# Fitting a nanobody to a carboxypeptidase regulatory-like domain protein

A protein surface that mixes greasy side chains with charged ones poses a chemical dilemma. A binder gains by covering the greasy parts, but it pays for every polar group it strips of water and leaves without a partner. Here a nanobody faces that problem on a carboxypeptidase regulatory-like domain-containing protein from Bdellovibrionota.

Target sequence: MKFVLFLLLFTLGAHASDSTIEGKVSIPADCSKKAMVWLSLDKENYKERLLLMHTEVPQGGTYRFYVKPGNYQVRASDESGCEFMKRVQVKGPQIENIQLVKK

Starting nanobody: QVQLQESGGGLVQAGGSLRLSCAASGNTSNIFDMGWYRQAPGKEREFVAGINFGWKKNYADSVKGRFTISRDNAKNTVYLQMNSLKPEDTAVYYCAVKLGLGSLSGGTPDYWGQGTQVTVSS

Folding the sequences together gives this model.
Amino acid sequence: MKFVLFLLLFTLGAHASDSTIEGKVSIPADCSKKAMVWLSLDKENYKERLLLMHTEVPQGGTYRFYVKPGNYQVRASDESGCEFMKRVQVKGPQIENIQLVKK
Amino acid sequence: QVQLQESGGGLVQAGGSLRLSCAASGNTSNIFDMGWYRQAPGKEREFVAGINFGWKKNYADSVKGRFTISRDNAKNTVYLQMNSLKPEDTAVYYCAVKLGLGSLSGGTPDYWGQGTQVTVSS
Repeated sequence: MKFVLFLLLFTLGAHASDSTIEGKVSIPADCSKKAMVWLSLDKENYKERLLLMHTEVPQGGTYRFYVKPGNYQVRASDESGCEFMKRVQVKGPQIENIQLVKK
Repeated sequence: QVQLQESGGGLVQAGGSLRLSCAASGNTSNIFDMGWYRQAPGKEREFVAGINFGWKKNYADSVKGRFTISRDNAKNTVYLQMNSLKPEDTAVYYCAVKLGLGSLSGGTPDYWGQGTQVTVSS
């Protein structure tokens, strides 16, 4: 399979210290049409929970963040007050689907 | 290390409207919650409205339906649209921010603005 050879060469040559967190964003019908998704450091001291990256994602859209291995919080919310939070430990590429819920 | 500059206060008649703005500058990289408190003469400072980085909004019961908070994340600016103003809305309005993933309505802000006077005449 020629595609497998390309993947192997890509991973061997990259020396990327970065990994990925990516996934699909599900927003219920009684929420908004889009959400803000953001990533911060997972620190006990809230003043150290630095915002690292963010993106707007429509219902059914996807997101991808390139990050170093480590501990993070993935959060999302919308204007209607629907939200999501998960602490993630990143060791390699990872799928984190986001399901907003009304609180 | 965060400076907050309010604008938009003033004198208005009951039933009128005002729009407050607050721009944050300095080390703004971990400002998640922005919002407004107010202090009427002889009263304690009270929460009015807050909005997080993901646009989730919270309001004090006394202003729901009349006030609308919004923010521009690119400008680090929060806005308060105040409609159907009443004399009891008269106060100094303070911009406030909380670092990290805290909530303004649930705790003490980390930084305050200098305040802007709103006066609603009957």

All structures and binding changes here are computed, and none is measured in the lab. Residues are numbered sequentially along each chain, not by an antibody scheme. Each variant is built on the best design so far, called the current lead, and compared with it. The first lead is the starting nanobody, which the prediction cannot place reliably on the target.

## 1. Asn52Thr, Gly54His and Trp55Lys

Problem: Would swapping the current lead for a variant with Asn52Thr, Gly54His and Trp55Lys, all in the binding loop CDR2, improve predicted binding?

Solution: No, it is a setback. The loop loses a flexible glycine and trades a broad aromatic ring for a positive charge. Neither design docks convincingly, so contacts cannot explain the decline.

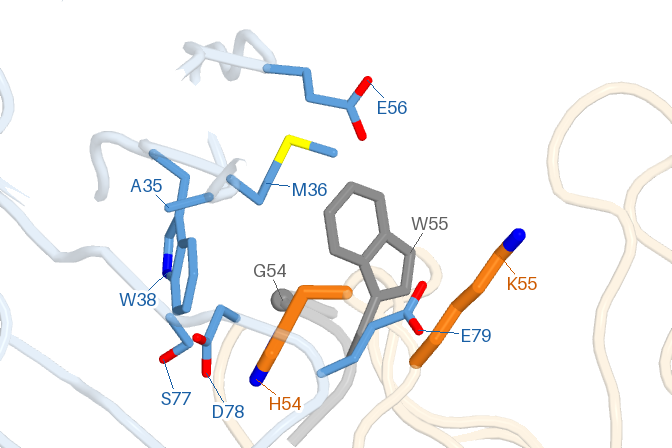
Gly54His and Trp55Lys near target Met36, Trp38 and Glu56, with old side chains in gray, new ones in orange and target residues in blue. Only one of the repeated predictions is pictured each time, with dashes for its possible hydrogen bonds; the description keeps to bonds found in a majority of the models.

## 2. Ser29Thr

Problem: Is Ser29Thr, in CDR1, predicted to strengthen or weaken binding?

Solution: Neither; predicted binding stays about the same. Threonine keeps the hydroxyl and adds a methyl group, a small change that leaves the nanobody's placement uncertain. The lead stands.

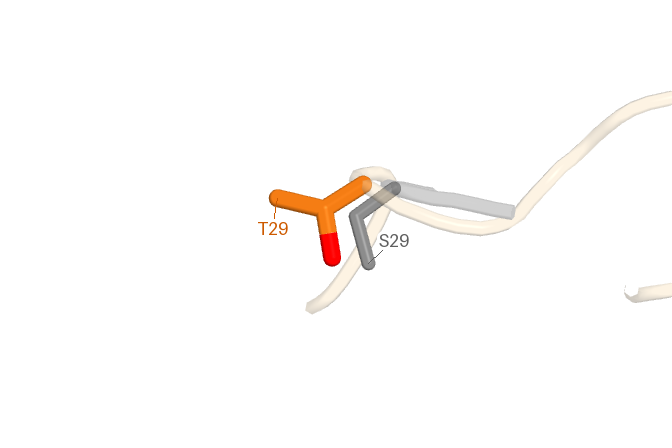
Ser29Thr, with no target residue near enough to be drawn.

## 3. Phe53Gly, Gly54Asn and Leu99Ser

Problem: Is predicted binding lost with Phe53Gly and Gly54Asn in CDR2, plus Leu99Ser in CDR3?

Solution: Yes, it declines, and the edits are dropped. Two hydrophobic side chains disappear, which may leave less surface to bury, but there is no dependable pose to check this against.

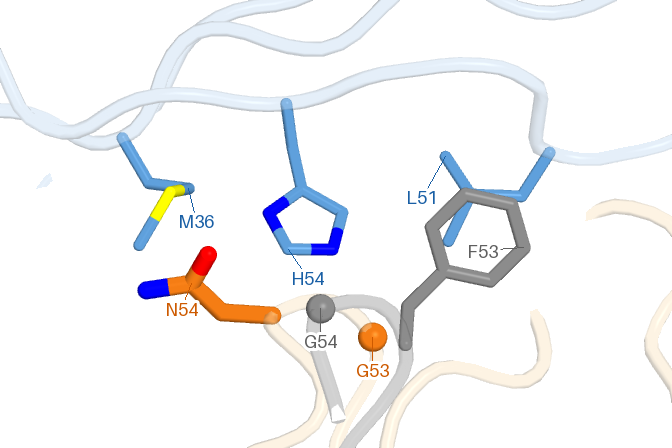
Gly54Asn and Phe53Gly near target Met36, Leu51 and His54, with the old binder laid onto the new pose.

## 4. Asn30Ser, Gly54Ser and Leu101Ile

Problem: Is complex formation predicted to be favoured or disfavoured by Asn30Ser in CDR1, Gly54Ser in CDR2 and Leu101Ile in CDR3?

Solution: Neither; it is essentially unaffected. These mild substitutions touch all three loops without producing a settled binding mode, and none is kept.

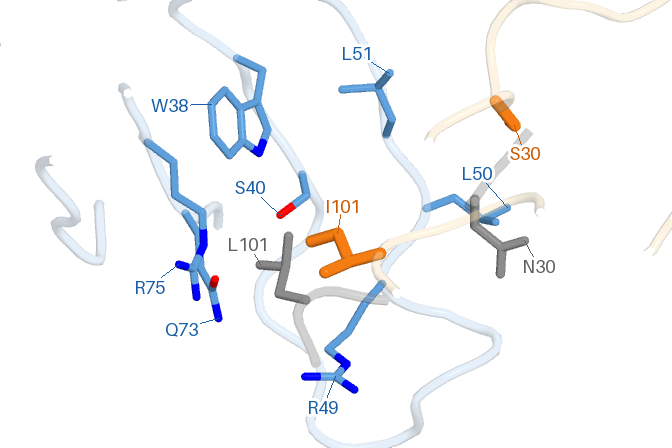
Leu101Ile and Asn30Ser near target Trp38, Arg49, Leu51 and Arg75.

## 5. Phe53Gly

Problem: Does Phe53Gly alone, in CDR2, reduce the nanobody's predicted affinity?

Solution: Yes, it reduces it. The pose remains uncertain, but this time the loss belongs to one edit. Glycine removes the side chain and loosens the backbone, and either effect could be responsible. Phe53 stays in the lead.

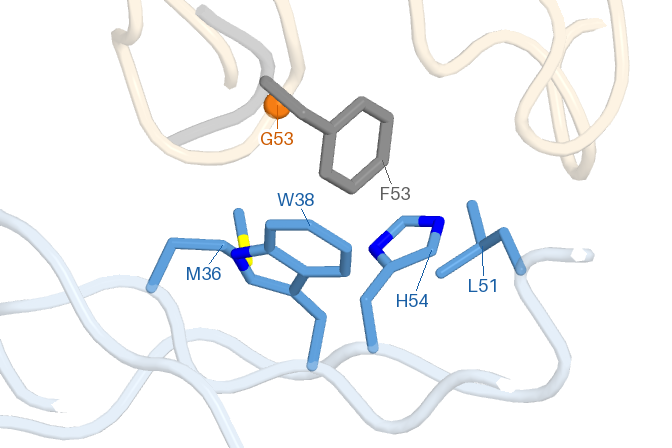
Phe53Gly near target Met36, Trp38, Leu51 and His54.

## 6. Phe53Ile

Problem: How would you classify the effect of Phe53Ile, in CDR2, on predicted affinity: enhancing, neutral or detrimental?

Solution: Strongly enhancing, and this variant becomes the current lead. Where phenylalanine gives no credible pose, Ile53 nestles against target Met36, Trp38, Leu51 and His54, a largely hydrophobic patch on the strands and an adjoining loop. The likely reason is shape: glycine offers nothing to pack, a flat phenyl ring may fit awkwardly, and compact, branched isoleucine suits the space.

The surrounding contacts can now be read too. Binder Phe32 rests on target Trp38 and Leu51, while binder Trp55 covers target Ala35, Met36, Glu56, Ser77, Asp78 and Glu79.

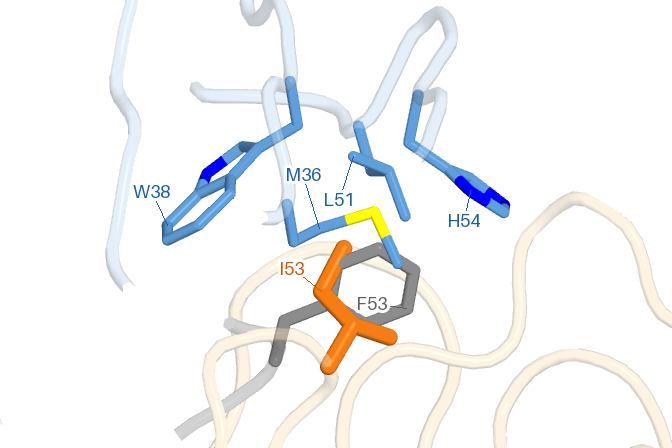
Phe53Ile beside target Met36, Trp38, Leu51 and His54.

## 7. Ser29Ala and Gly54Tyr

Problem: Would replacing the current lead with a variant carrying Ser29Ala in CDR1 and Gly54Tyr in CDR2 improve predicted binding?

Solution: No, it is a lateral change, and the lead stands. Ser29 and Gly54 make backbone hydrogen bonds to target His54 and Ser77, respectively, and both bonds go. Ala29 only grazes target Leu51 and His54, while Tyr54 lies against target Trp38 and Ser77. Elsewhere, binder Trp55 reaches target Lys34, and binder Lys57 forms a salt bridge with target Glu79. The gains appear to offset the losses.

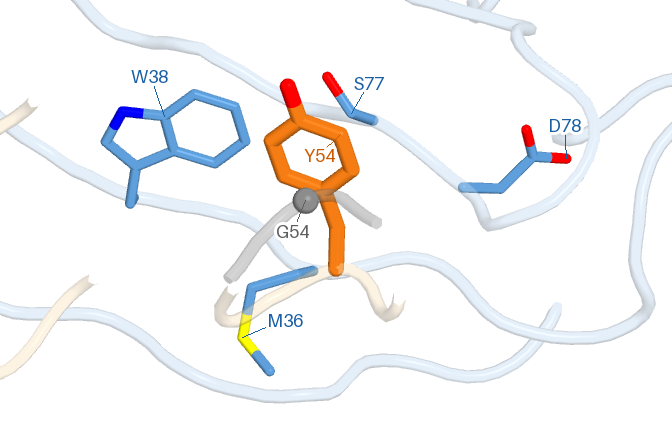
Gly54Tyr near target Met36, Trp38, Ser77 and Asp78.

## 8. Phe32Trp, Ile53Val and Gly54Trp

Problem: Are Phe32Trp in CDR1 and Ile53Val and Gly54Trp in CDR2 together predicted to strengthen or weaken binding?

Solution: They are predicted to weaken it greatly, and are discarded. The pose becomes unreliable, taking with it the packing of binder Phe32 and Ile53 around target Trp38 and Leu51, and the Gly54 bond to target Ser77. Two bulky indoles may crowd the patch, or valine may underfill it; this variant cannot say which.

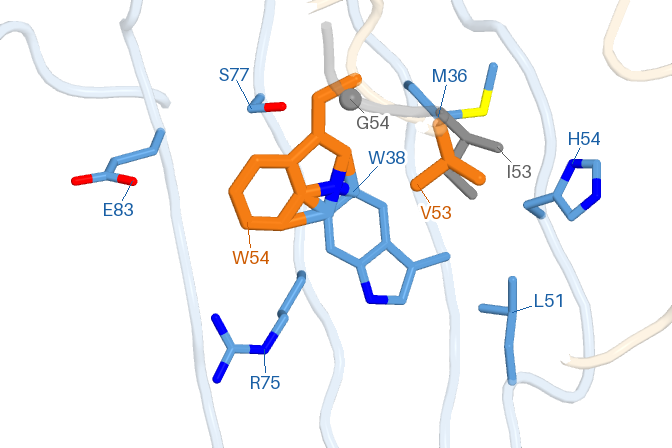
Gly54Trp and Ile53Val near target Met36, Trp38, His54 and Ser77.

## 9. Ile31Phe, Phe32Val and Gly100Ala

Problem: Is predicted binding lost with Ile31Phe and Phe32Val in CDR1, plus Gly100Ala in CDR3?

Solution: Yes, it declines, so the lead is unchanged. Phe31 merely brushes target Leu51, as Ile31 does. Ala100 trades glycine's faint contact with that leucine for equally faint ones with target Lys47 and Arg49. Val32 keeps target Leu51 but loses Trp38, which binder Leu101 now contacts. The missing aromatic contact at position 32 is a plausible cause, though it is not isolated.

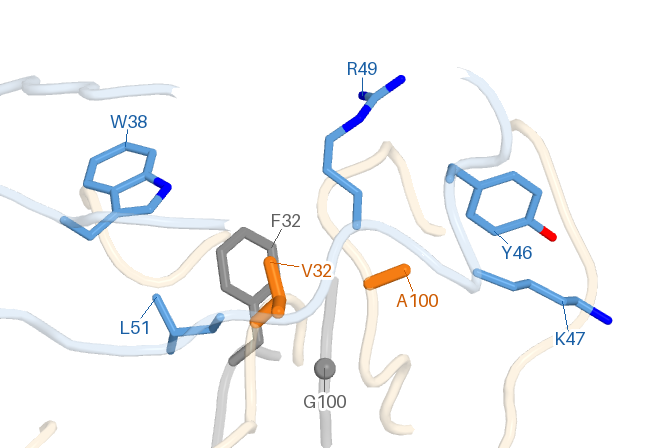
Phe32Val and Gly100Ala near target Trp38, Lys47, Arg49 and Leu51.

## 10. Ile53Phe, Leu101Ala and Gly107Arg

Problem: Is modelled complex formation favoured or disfavoured by Ile53Phe in CDR2 with Leu101Ala and Gly107Arg in CDR3?

Solution: Heavily disfavoured, and the lead stands. The nanobody no longer docks convincingly, so Ile53's hydrophobic contacts and Leu101's packing on target Arg49 are gone. Gly107 has no consistent contact to lose. Given variant 6, restoring Phe53 is the leading suspect, although the other edits may contribute.

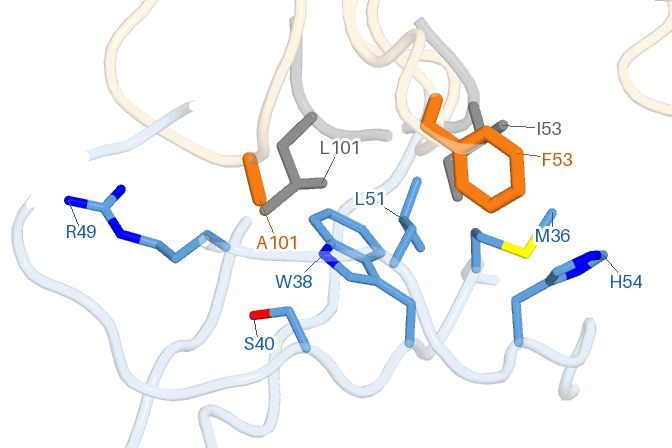
Ile53Phe and Leu101Ala near target Met36, Trp38, Arg49 and Leu51.

## 11. Ile53Gly and Trp55Pro

Problem: Do Ile53Gly and Trp55Pro, both in CDR2, reduce predicted affinity?

Solution: Yes, sharply, and neither is kept. The edits remove two broadly packed side chains that both contact target Met36, and no trustworthy pose remains. Proline also restricts the backbone and may reshape the loop. The two edits' shares cannot be separated.

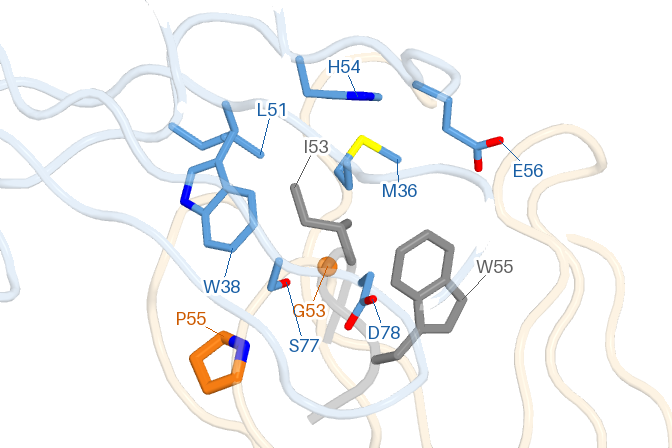
Trp55Pro and Ile53Gly near target Met36, Trp38, Glu56 and Asp78, with the variant laid onto the earlier design's pose.

## 12. Ser29Val and Phe32Leu

Problem: Is the effect of Ser29Val and Phe32Leu, both in CDR1, on predicted affinity enhancing, neutral or detrimental?

Solution: Detrimental, so the lead stays. The nanobody shifts on the target. Position 29 loses its backbone bond to target His54, and Leu32 contacts target Trp38 but not Leu51. Binder Trp55 also slips off target Ala35, and binder Leu101 off target Arg49. Together with variant 9, this suggests that phenylalanine spans both Trp38 and Leu51, whereas smaller aliphatic side chains reach only one.

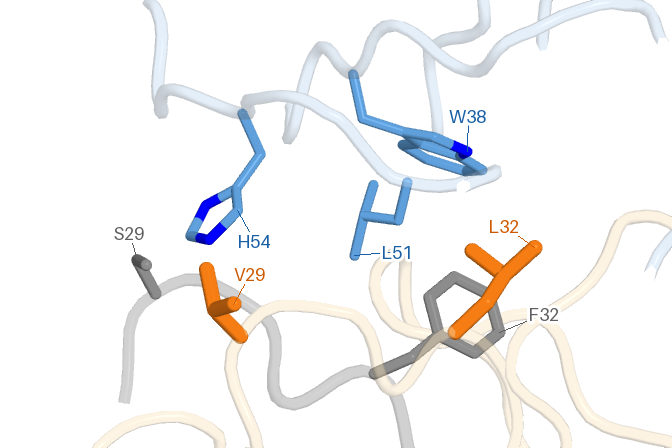
Phe32Leu and Ser29Val near target Trp38, Leu51 and His54.

## 13. Ser29Leu

Problem: Would exchanging the current lead for the Ser29Leu variant, edited in CDR1, improve predicted binding?

Solution: No, it is a sideways move and is not adopted. Leu29 makes the same hydrogen bond to target His54 as serine. The bond uses the binder's backbone, which probably explains why the hydroxyl is dispensable.

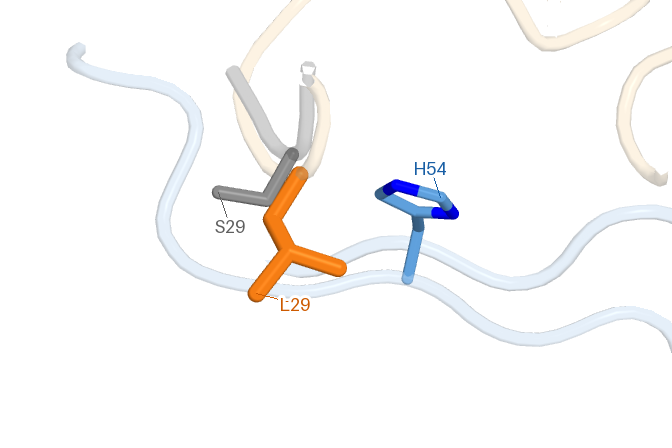
Ser29Leu beside target His54.

## 14. Ser29Asp and Leu101Phe

Problem: Are Ser29Asp in CDR1 and Leu101Phe in CDR3 predicted to strengthen or weaken binding?

Solution: Neither; predicted binding is about level, and the lead stands. Asp29 keeps the backbone bond to target His54 despite its charge. Phe101 retains leucine's packing on target Arg49 and adds Tyr46, in a neighbouring helix. An extra contact need not bring a net gain.

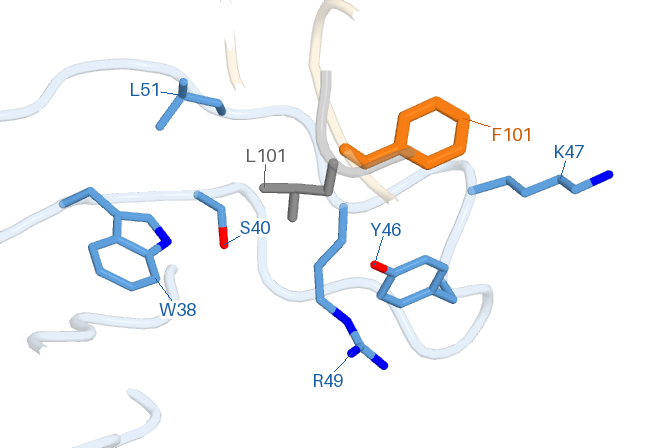
Leu101Phe near target Tyr46, Lys47, Arg49 and Leu51.

## 15. Leu99Ser and Gly100Ser

Problem: Is predicted binding lost with Leu99Ser and Gly100Ser, both in CDR3?

Solution: No, it is gained, and this variant becomes the current lead. Leu99 has no consistent target contact, but Ser99 bonds backbone to backbone with target Leu51. Gly100 only skims that leucine, whereas Ser100 rests on target Lys47. Binder Leu101 adds a second main-chain hydrogen bond, to target Arg49.

The serines seem to let CDR3 lie along the target's loop, much as neighbouring strands pair, giving partners to polar backbone groups. Neither edit can be credited alone.

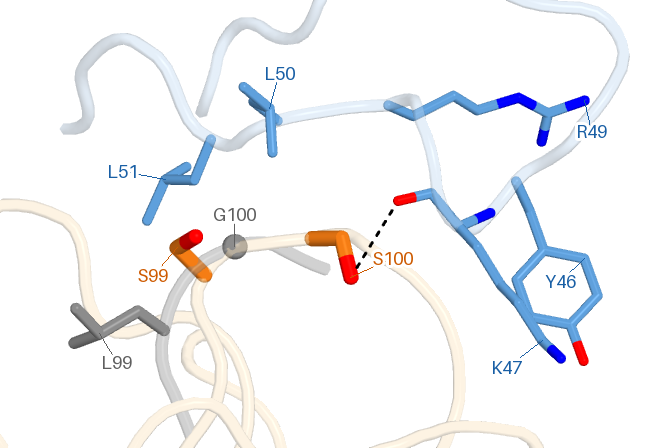
Gly100Ser and Leu99Ser near target Lys47, Arg49, Leu50 and Leu51.

## 16. Ser29Thr, Asp33Glu and Leu101Met

Problem: Is complex formation predicted to be favoured or disfavoured by Ser29Thr and Asp33Glu in CDR1 with Leu101Met in CDR3?

Solution: Favoured, and all three edits are carried forward. Thr29 keeps the backbone bond to target His54, and position 33 has no lasting contact before or after. Met101 preserves leucine's packing and backbone bond with target Arg49, but exchanges target Ser40 and Leu51 for Arg75. Binder Gly54 loses its bond to target Ser77.

Flexible methionine may lie well along the hydrocarbon stems of the two arginines, but the contacts do not clearly explain the gain or assign it to one edit.

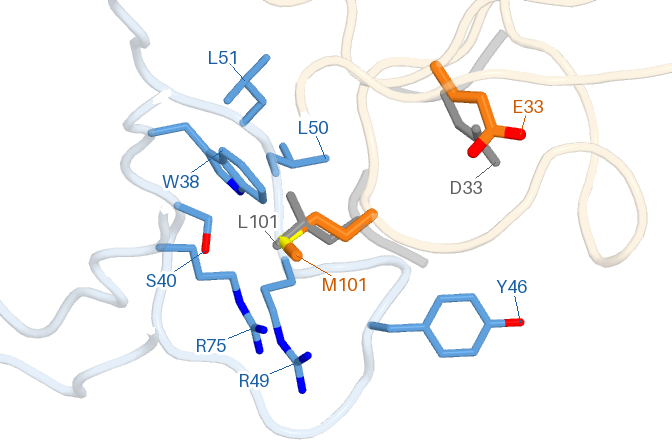
Leu101Met and Asp33Glu near target Ser40, Arg49, Leu51 and Arg75.

## What this target wants from a binder

The best design is variant 16, which carries Ser29Thr, Asp33Glu, Phe53Ile, Leu99Ser, Gly100Ser and Leu101Met. Its predicted binding is far better than the starting nanobody's, although the modelled interface is only moderately confident.

Final nanobody: QVQLQESGGGLVQAGGSLRLSCAASGNTTNIFEMGWYRQAPGKEREFVAGINIGWKKNYADSVKGRFTISRDNAKNTVYLQMNSLKPEDTAVYYCAVKSSMGSLSGGTPDYWGQGTQVTVSS

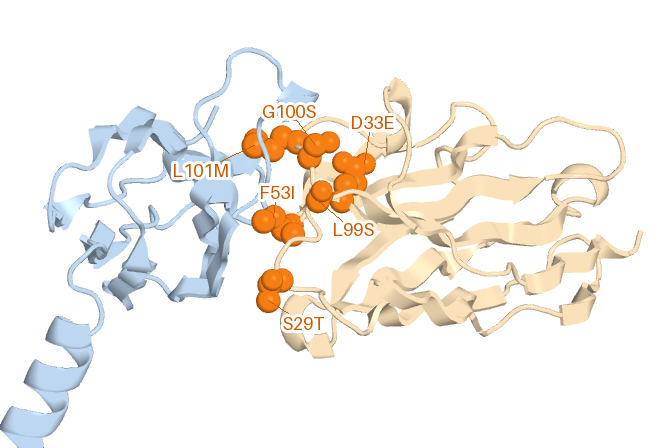
The whole final complex, with the target in pale blue, the binder in pale orange and side chains that differ from the start as orange spheres.

Above all, the predictions favour close hydrophobic packing on the target's Met36, Trp38, Leu51 and His54. Isoleucine at binder position 53 has the strongest support, since that edit alone brings a large gain. Beside it, binder Phe32 bridges target Trp38 and Leu51. Binder Trp55 spreads over target Met36, Glu56, Asp78 and Glu79, and the framework residue Asn73 also meets Met36.

Around this core, the predictions favour hydrogen bonds involving backbone. With serines at binder positions 99 and 100, CDR3 pairs with target Arg49 and Leu51, and a flexible nonpolar Met101 lies against target Arg49 and Arg75. Binder Asn30 bonds to the backbone of target Leu51 and Leu52. Binder position 29 holds its backbone bond to target His54 with serine, threonine, leucine or aspartate.

The predictions argue against glycine or phenylalanine at binder position 53. They also discourage replacing binder Phe32 or Trp55, although those residues are only ever changed alongside others.